# Designing a minibinder for an MpsC domain protein

The target was the Na+-translocating membrane potential-generating system MpsC domain-containing protein from Tissierellia, possibly just one domain of it.

Target sequence: MGNSVVGVERRVKKRIEDSFKAFMSKHFSRGPGLVKVYAIENCITIYCKNILTPLEKKLFIEDKEGELLIKSFREKLILNNEVEFLNMVNDSIDTTISSYYIDFNIKDDSLACVFILN

Starting minibinder: SERERERERERALDLLVRFLPYAMKYFDSSDSSSSSSSDSEEAFAGMEAALAALGKILGRDNPLYRVAKRLYERLKRQ

Co-folded model of the target and the binder:
Amino acid sequence: MGNSVVGVERRVKKRIEDSFKAFMSKHFSRGPGLVKVYAIENCITIYCKNILTPLEKKLFIEDKEGELLIKSFREKLILNNEVEFLNMVNDSIDTTISSYYIDFNIKDDSLACVFILN
Amino acid sequence: SERERERERERALDLLVRFLPYAMKYFDSSDSSSSSSSDSEEAFAGMEAALAALGKILGRDNPLYRVAKRLYERLKRQ
């Protein structure tokens, strides 16, 4: 029981990690420097670091309101590509996503998202 | 009405999704050769058009527009 669950969990986490890197590279022009995937019960959490492009880093430093522009852009991009975004997880699991949450922490150069499974 | 305001916000965010990639493309193409780069000219024109439309929808005092405009002016000088 534990061995089969752990083995599937590791392969699932790796597929999700790879899909997330690909999605970020495709839509934000730069893949993350770090991706961590956690799967516990009906919850999948993804944490990424080093997500900002050179322009975004420069904008955040040079303009106090740069964070607003960057967050608005990234959030809208996720929404515009929501089906593809959700499929990063849906394609790797036996159930469906009930809801999800995402937040970009521009100051920390990171994002976190949580997928709640049915 | 609330529906009209929401549609305007959606249009503005769609323009932002257009504006920033053009700005990124222009920034990345900051090269020494300016005369032959049609991609750089296209990115600049796209950025300029998106910014103008964004200003029309959001207004000149909107913080999102102002940040985008300041970025545009900075890139234009480079």

All structures and binding outcomes here were computed, and none was measured in an experiment.

## The first and third helices

The first candidate, V17Y/L64E, changed binder Val17, which lay against target Lys76 and Leu77, and binder Leu64, which touched target Leu68 and Leu69. It was a far poorer predicted binder than the starting design, which remained the reference, the best design so far. Tyr17 added target Phe73, but Glu64 lost target Leu69, and binder Leu13 and Leu16 also lost contacts. Putting a charge beside leucines may have been costly, though either change could have contributed.

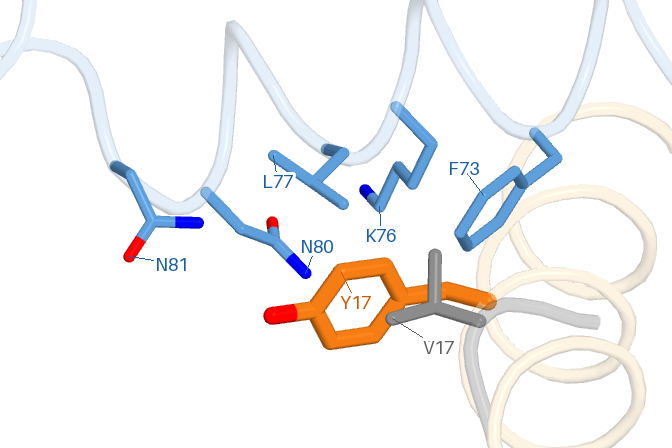
V17Y beside target Phe73, Lys76 and Leu77, with the old side chain gray, the new one orange and target residues blue. Throughout, dashed lines are the polar contacts of just the one model drawn; the text follows the consensus of the predictions, so the two can differ.

P63V replaced a third-helix proline that only grazed target Glu65 and Leu68. The change was predicted to be harmless but offered no gain, and was not kept. Valine settled against both residues, and binder Arg66 gained a salt bridge to target Glu65, so extra contacts alone did not make a better design.

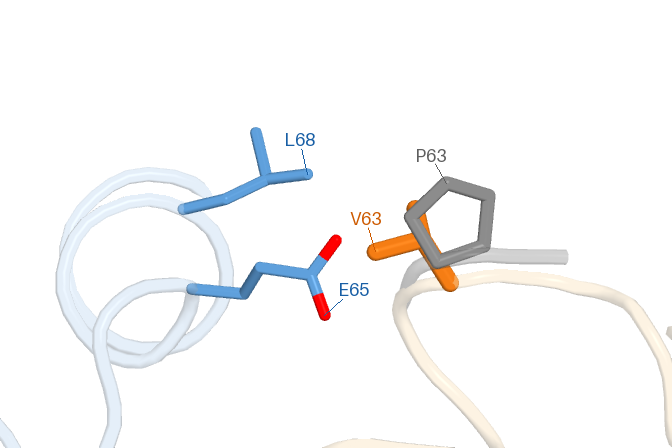
P63V next to target Glu65 and Leu68.

In the binder's first helix, E10Q altered a glutamate that scarcely reached target Lys76. This was predicted to be advantageous, and the candidate became the reference. Gln10 formed a hydrogen bond to that lysine. A well-placed neutral amide was apparently worth more than an opposite charge that hardly engaged.

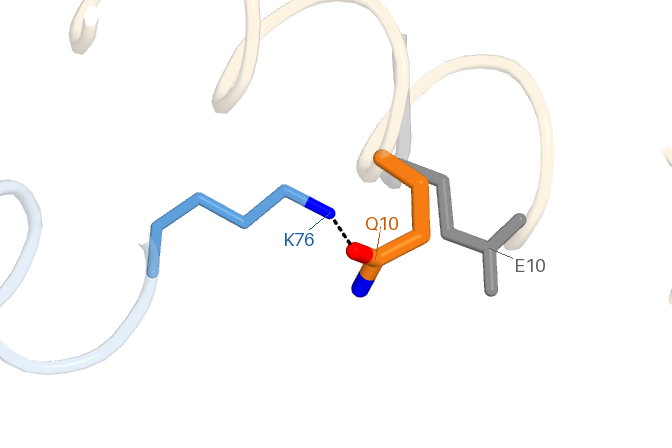
E10Q with target Lys76.

L64P removed the binder leucine that now rested on target Leu68, Leu69 and Ser72. The result was a much poorer predicted binder. Pro64 only brushed target Leu69, while binder Asp14 lost its hydrogen bond to target Asn80 and binder Leu16 left target Phe73. Proline probably covered too little of the nonpolar patch and may have distorted the helix.

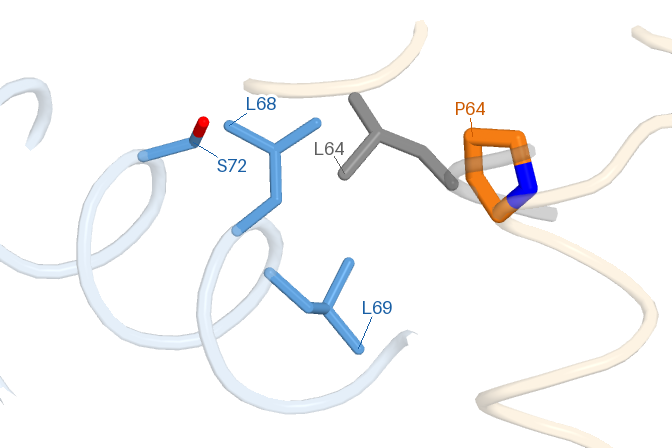
L64P facing target Leu68, Leu69 and Ser72.

## The second helix

L54M changed a binder leucine with no consistent target contact. It was predicted to be tolerated, without benefit, and the reference kept its leucine. Methionine made no lasting contact either, as might be expected of a conservative swap away from the interface.

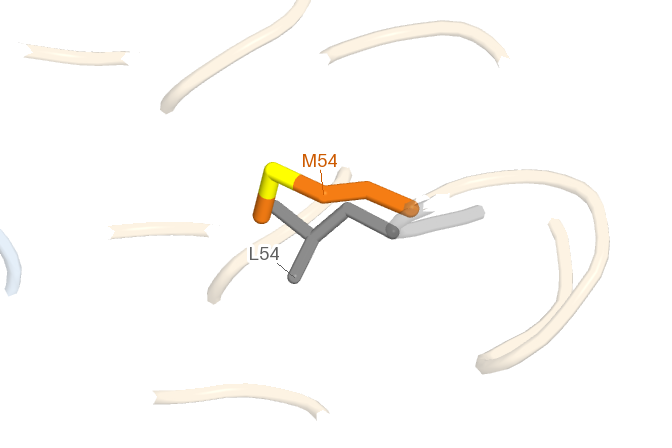
L54M, with no target residue near enough to draw.

## Around target Phe73

L20F/F27L changed binder Leu20, which touched target Phe73, and binder Phe27, which covered target Pro54, Leu55 and Lys58. The pair was predicted to be severely damaging. Phe20 additionally reached target Glu56, Leu59 and Leu69, but Leu27 retained only target Leu55, and binder Val17 and Met24 lost contacts. The new ring may have crowded its neighbors while the smaller Leu27 left surface uncovered, but these effects were not separated.

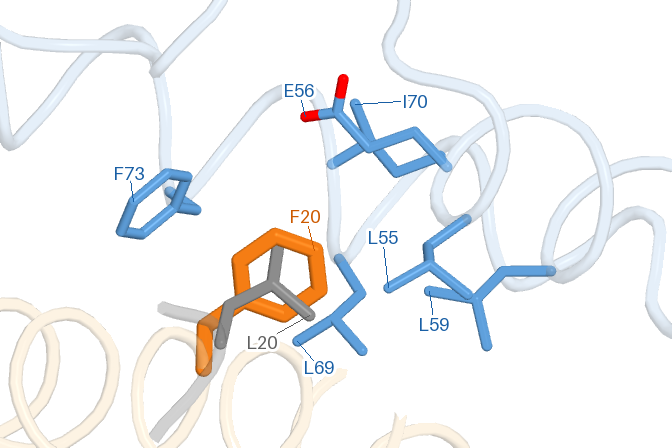
L20F among target Glu56, Leu59, Leu69 and Phe73.

Next came L13G/L16F. Binder Leu13 had leaned on target Lys76, and binder Leu16 on target Leu69, Ser72 and Phe73. This candidate was a far poorer predicted binder and could not be placed reliably on the target. Glycine tends to destabilize helices and phenylalanine needs more room than leucine, so either could have interfered.

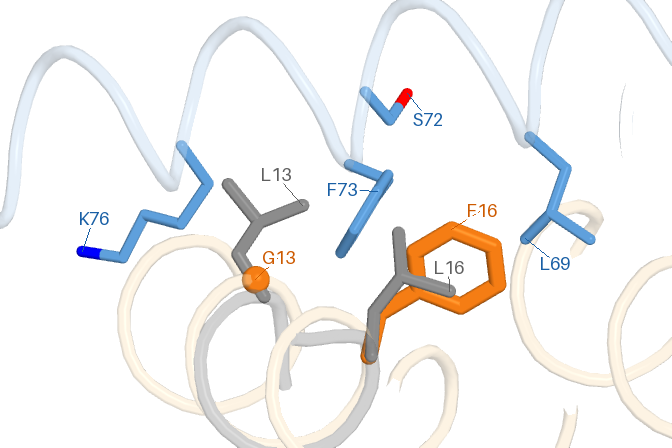
L13G/L16F laid onto the earlier design's pose, near target Leu69, Ser72, Phe73 and Lys76.

L16F alone replaced the same leucine between target Leu69, Ser72 and Phe73. It too was predicted to be very harmful, again leaving the bound arrangement uncertain. Phenylalanine was therefore sufficient to do the damage, probably because its rigid ring fitted poorly in a space that suited leucine.

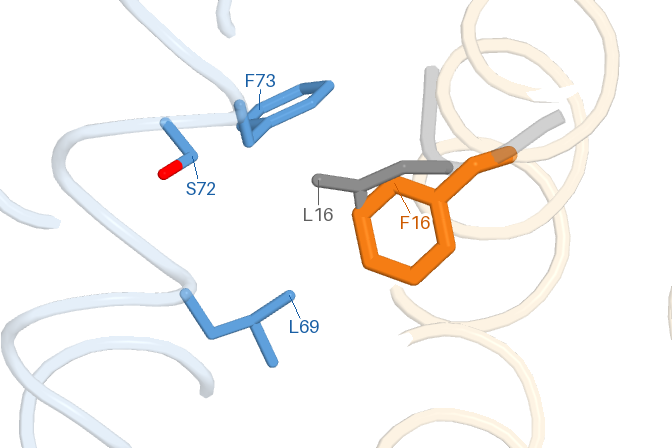
L16F beside target Leu69, Ser72 and Phe73.

## Along the third helix

R66Y/L75A involved two peripheral binder residues: Arg66 skimmed target Glu65, and Leu75 skimmed target Leu55. Together the changes were predicted to be highly damaging, and no dependable complex emerged. Such faint original contacts do not explain the result, although these residues might have supported the binder's own fold.

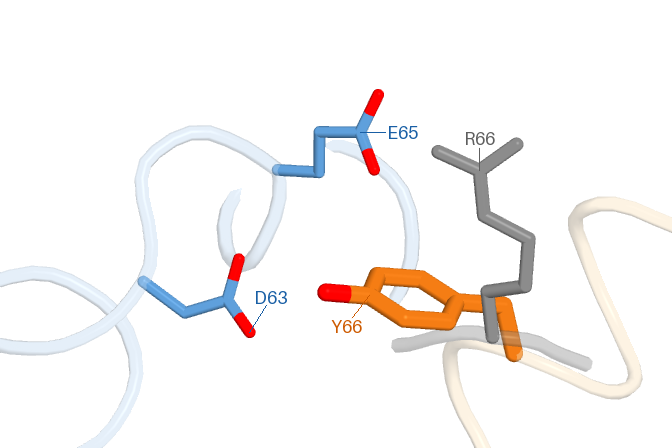
R66Y superimposed on the earlier design's pose, with target Asp63 and Glu65.

L64E then appeared by itself, replacing the leucine that met target Leu68, Leu69 and Ser72. It gave a much poorer predicted binder. Glu64 kept target Leu68 and hydrogen-bonded to target Ser72, but lost target Leu69. Neither that bond nor new packing by binder Pro63 and Ala68 compensated, suggesting that this nonpolar patch accommodated a carboxylate badly.

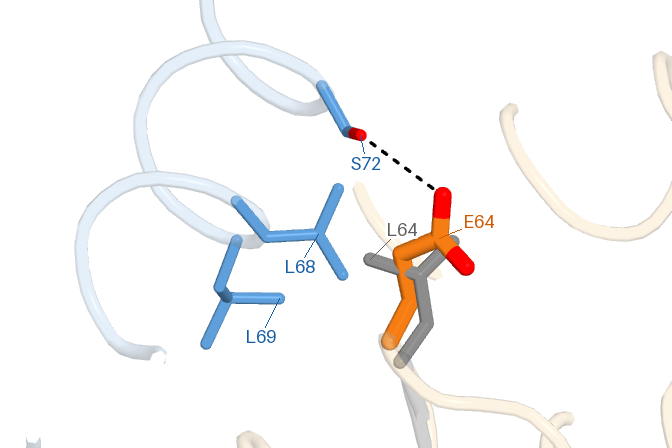
L64E against target Leu68, Leu69 and Ser72.

R74L/L75I changed binder Arg74, which formed salt bridges with target Glu62 and Asp63, and binder Leu75, at the fringe of target Leu55. The combination was predicted to be very harmful, with no trustworthy placement on the target. Leucine cannot pair with acidic residues, which offers one explanation, but the branched isoleucine may also have disturbed the helix.

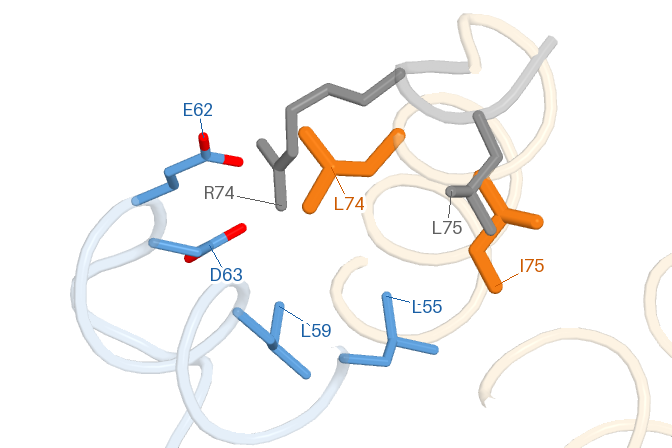
R74L/L75I laid onto the earlier design's pose, near target Leu55, Glu62 and Asp63.

L16M/V67I spanned both contacting helices. Binder Leu16 had touched target Leu69, Ser72 and Phe73, and binder Val67 had touched target Glu65 and Leu69. The candidate was a far poorer predicted binder, and its position on the target was unresolved. Both changes preserved nonpolar character, so shape probably mattered here, though neither could be blamed individually.

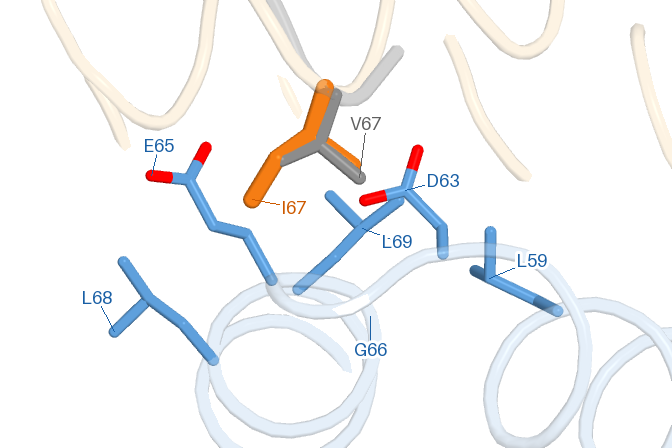
V67I with target Asp63, Glu65, Gly66 and Leu69.

In L64F/L75N, the outgoing binder leucines were the one seated on target Leu68, Leu69 and Ser72 and the one just reaching target Leu55. This was predicted to be strongly damaging and yielded no reliable bound structure. Phe64 may have been too bulky, or Asn75 may have weakened the helix. Position 75 was never changed alone, so its role stayed unclear.

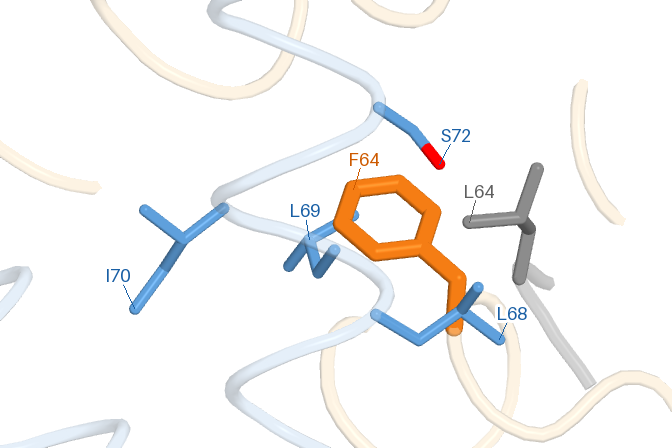
L64F overlaid on the earlier design's pose, beside target Leu68, Leu69 and Ser72.

## Between target Thr53 and Phe73

L20M/M24Q changed binder Leu20, against target Phe73, and binder Met24, against target Thr53, Leu55, Glu56 and Phe73. The pair was predicted to be helpful and joined E10Q in the new reference. Met20 reached target Leu69 as well as Phe73, while Gln24 touched target Thr53 and Leu55 and hydrogen-bonded to the threonine. Flexible packing and a new polar partner plausibly outweighed the losses, which included binder Phe27 leaving target Lys58 and binder Arg74 leaving target Asp63. Neither change could be credited alone.

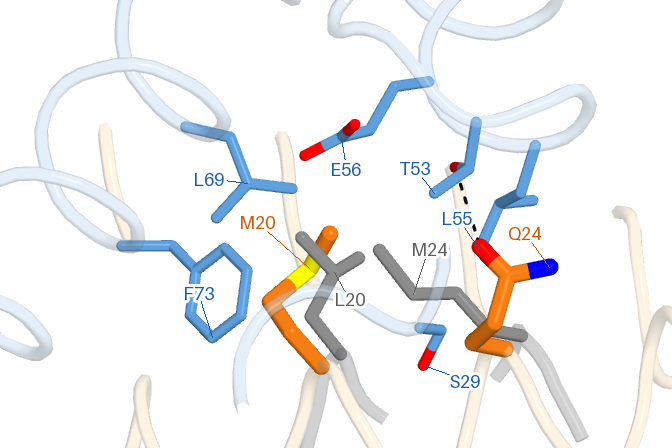
L20M/M24Q among target Thr53, Leu55, Leu69 and Phe73.

## The second helix and the patch around target Leu69

L54M was tried on this reference too, where the binder leucine still lacked a steady target partner. Once more it was predicted to be harmless, and was not carried forward. Met54 stayed off the interface. Binder Phe27 regained target Lys58 and binder Ala68 met target Leu69, to no evident advantage.

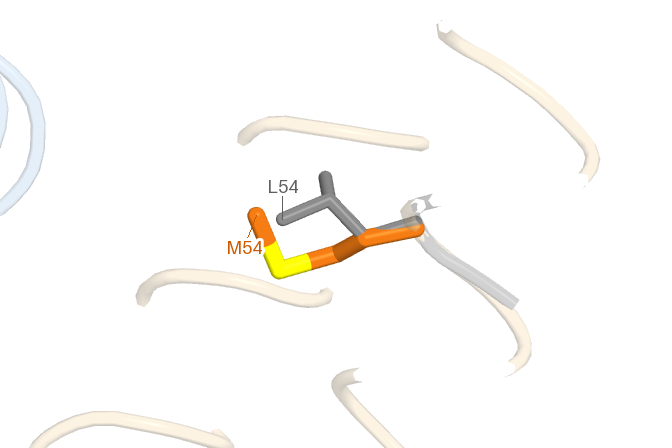
L54M in close-up, with no target residue in drawing range.

V67L lengthened a binder side chain nestled against target Asp63, Glu65 and Leu69. The candidate was a poorer predicted binder. Leu67 exchanged target Asp63 for Leu68 while keeping the other partners, and binder Phe27 and Arg74 recovered their lost contacts. Those contacts do not readily explain the decline, but compact valine may have fitted more comfortably.

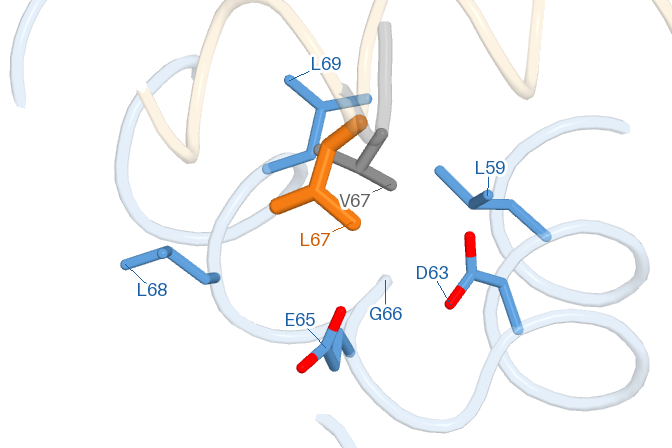
V67L near target Asp63, Glu65, Leu68 and Leu69.

L16F/P63F placed rings at binder Leu16, which contacted target Leu69, Ser72 and Phe73, and binder Pro63, which lightly touched target Glu65 and Leu68. It was predicted to be severely harmful. Phe63 lay against target Glu65, Leu68 and Leu69, while Phe16 lost target Ser72. Given its earlier effect alone, L16F was the likelier cause.

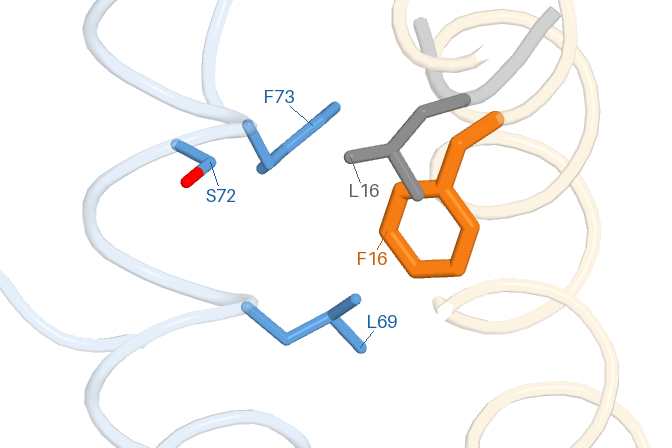
L16F facing target Leu69, Ser72 and Phe73.

## The charged edges

R70S shortened a binder arginine that made salt bridges to target Asp63 and Glu65. The change was predicted to be tolerated, with no improvement, so the reference retained arginine. Ser70 hardly reached target Asp63. The bridges may have contributed little, as often happens when water competes for exposed charges.

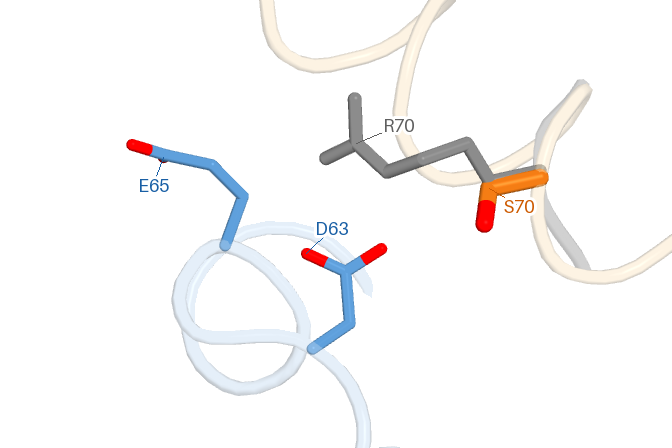
R70S beside target Asp63 and Glu65.

D14H replaced a binder aspartate that had a salt bridge to target Lys76 and a hydrogen bond to target Asn80. This was predicted to be harmful. His14 only grazed both residues, probably because a mostly neutral ring could reproduce neither the charge nor the geometry of the carboxylate.

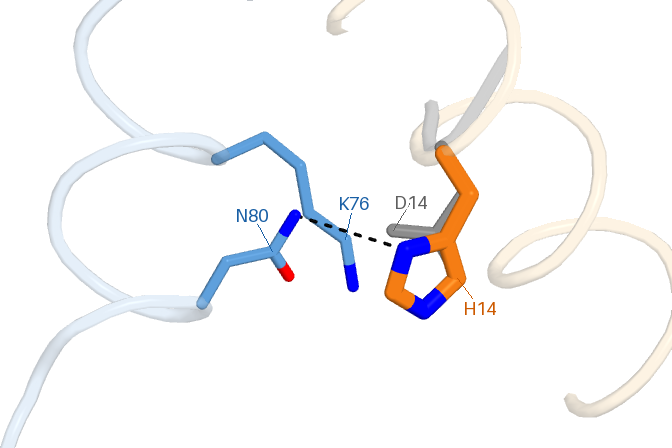
D14H with target Lys76 and Asn80.

## The whole interface

The best design was E10Q/L20M/M24Q, a better predicted binder than the start, with a confidently modelled interface.

Final sequence: SERERERERQRALDLLVRFMPYAQKYFDSSDSSSSSSSDSEEAFAGMEAALAALGKILGRDNPLYRVAKRLYERLKRQ

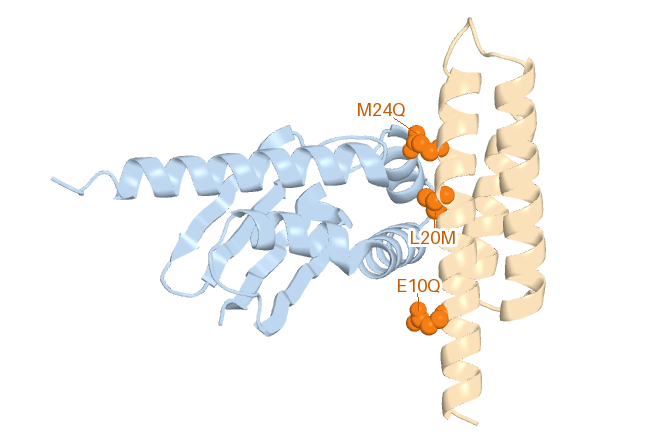
The final complex, with the target pale blue, the binder pale orange and side chains that differ from the start as orange spheres.

The predictions favor a closely fitted nonpolar surface over target Leu68, Leu69 and Phe73. Binder Leu16, Leu64 and Val67 had the clearest support: medium or small aliphatic side chains suited these positions. Binder Leu13, Val17, Met20 and Pro21 extended the surface, while Phe27 and Leu71 covered target Leu55.

Around that core, the predictions favor specific polar partners: binder Gln10 and Asp14 for target Lys76, with Asp14 also reaching target Asn80, and binder Gln24 for target Thr53, at least alongside Met20. Binder Arg74, paired with target Glu62, seems worth keeping, although it was never changed alone. Binder positions 54, 63 and 70 accepted the single changes tried.

The changes to avoid in the binder are phenylalanine at 16, glutamate or proline at 64 and, less severely, leucine at 67 or histidine at 14. Every candidate that introduced phenylalanine or tyrosine was a much poorer predicted binder, though most carried a second change, which suggests that fit matters more to this target than added bulk.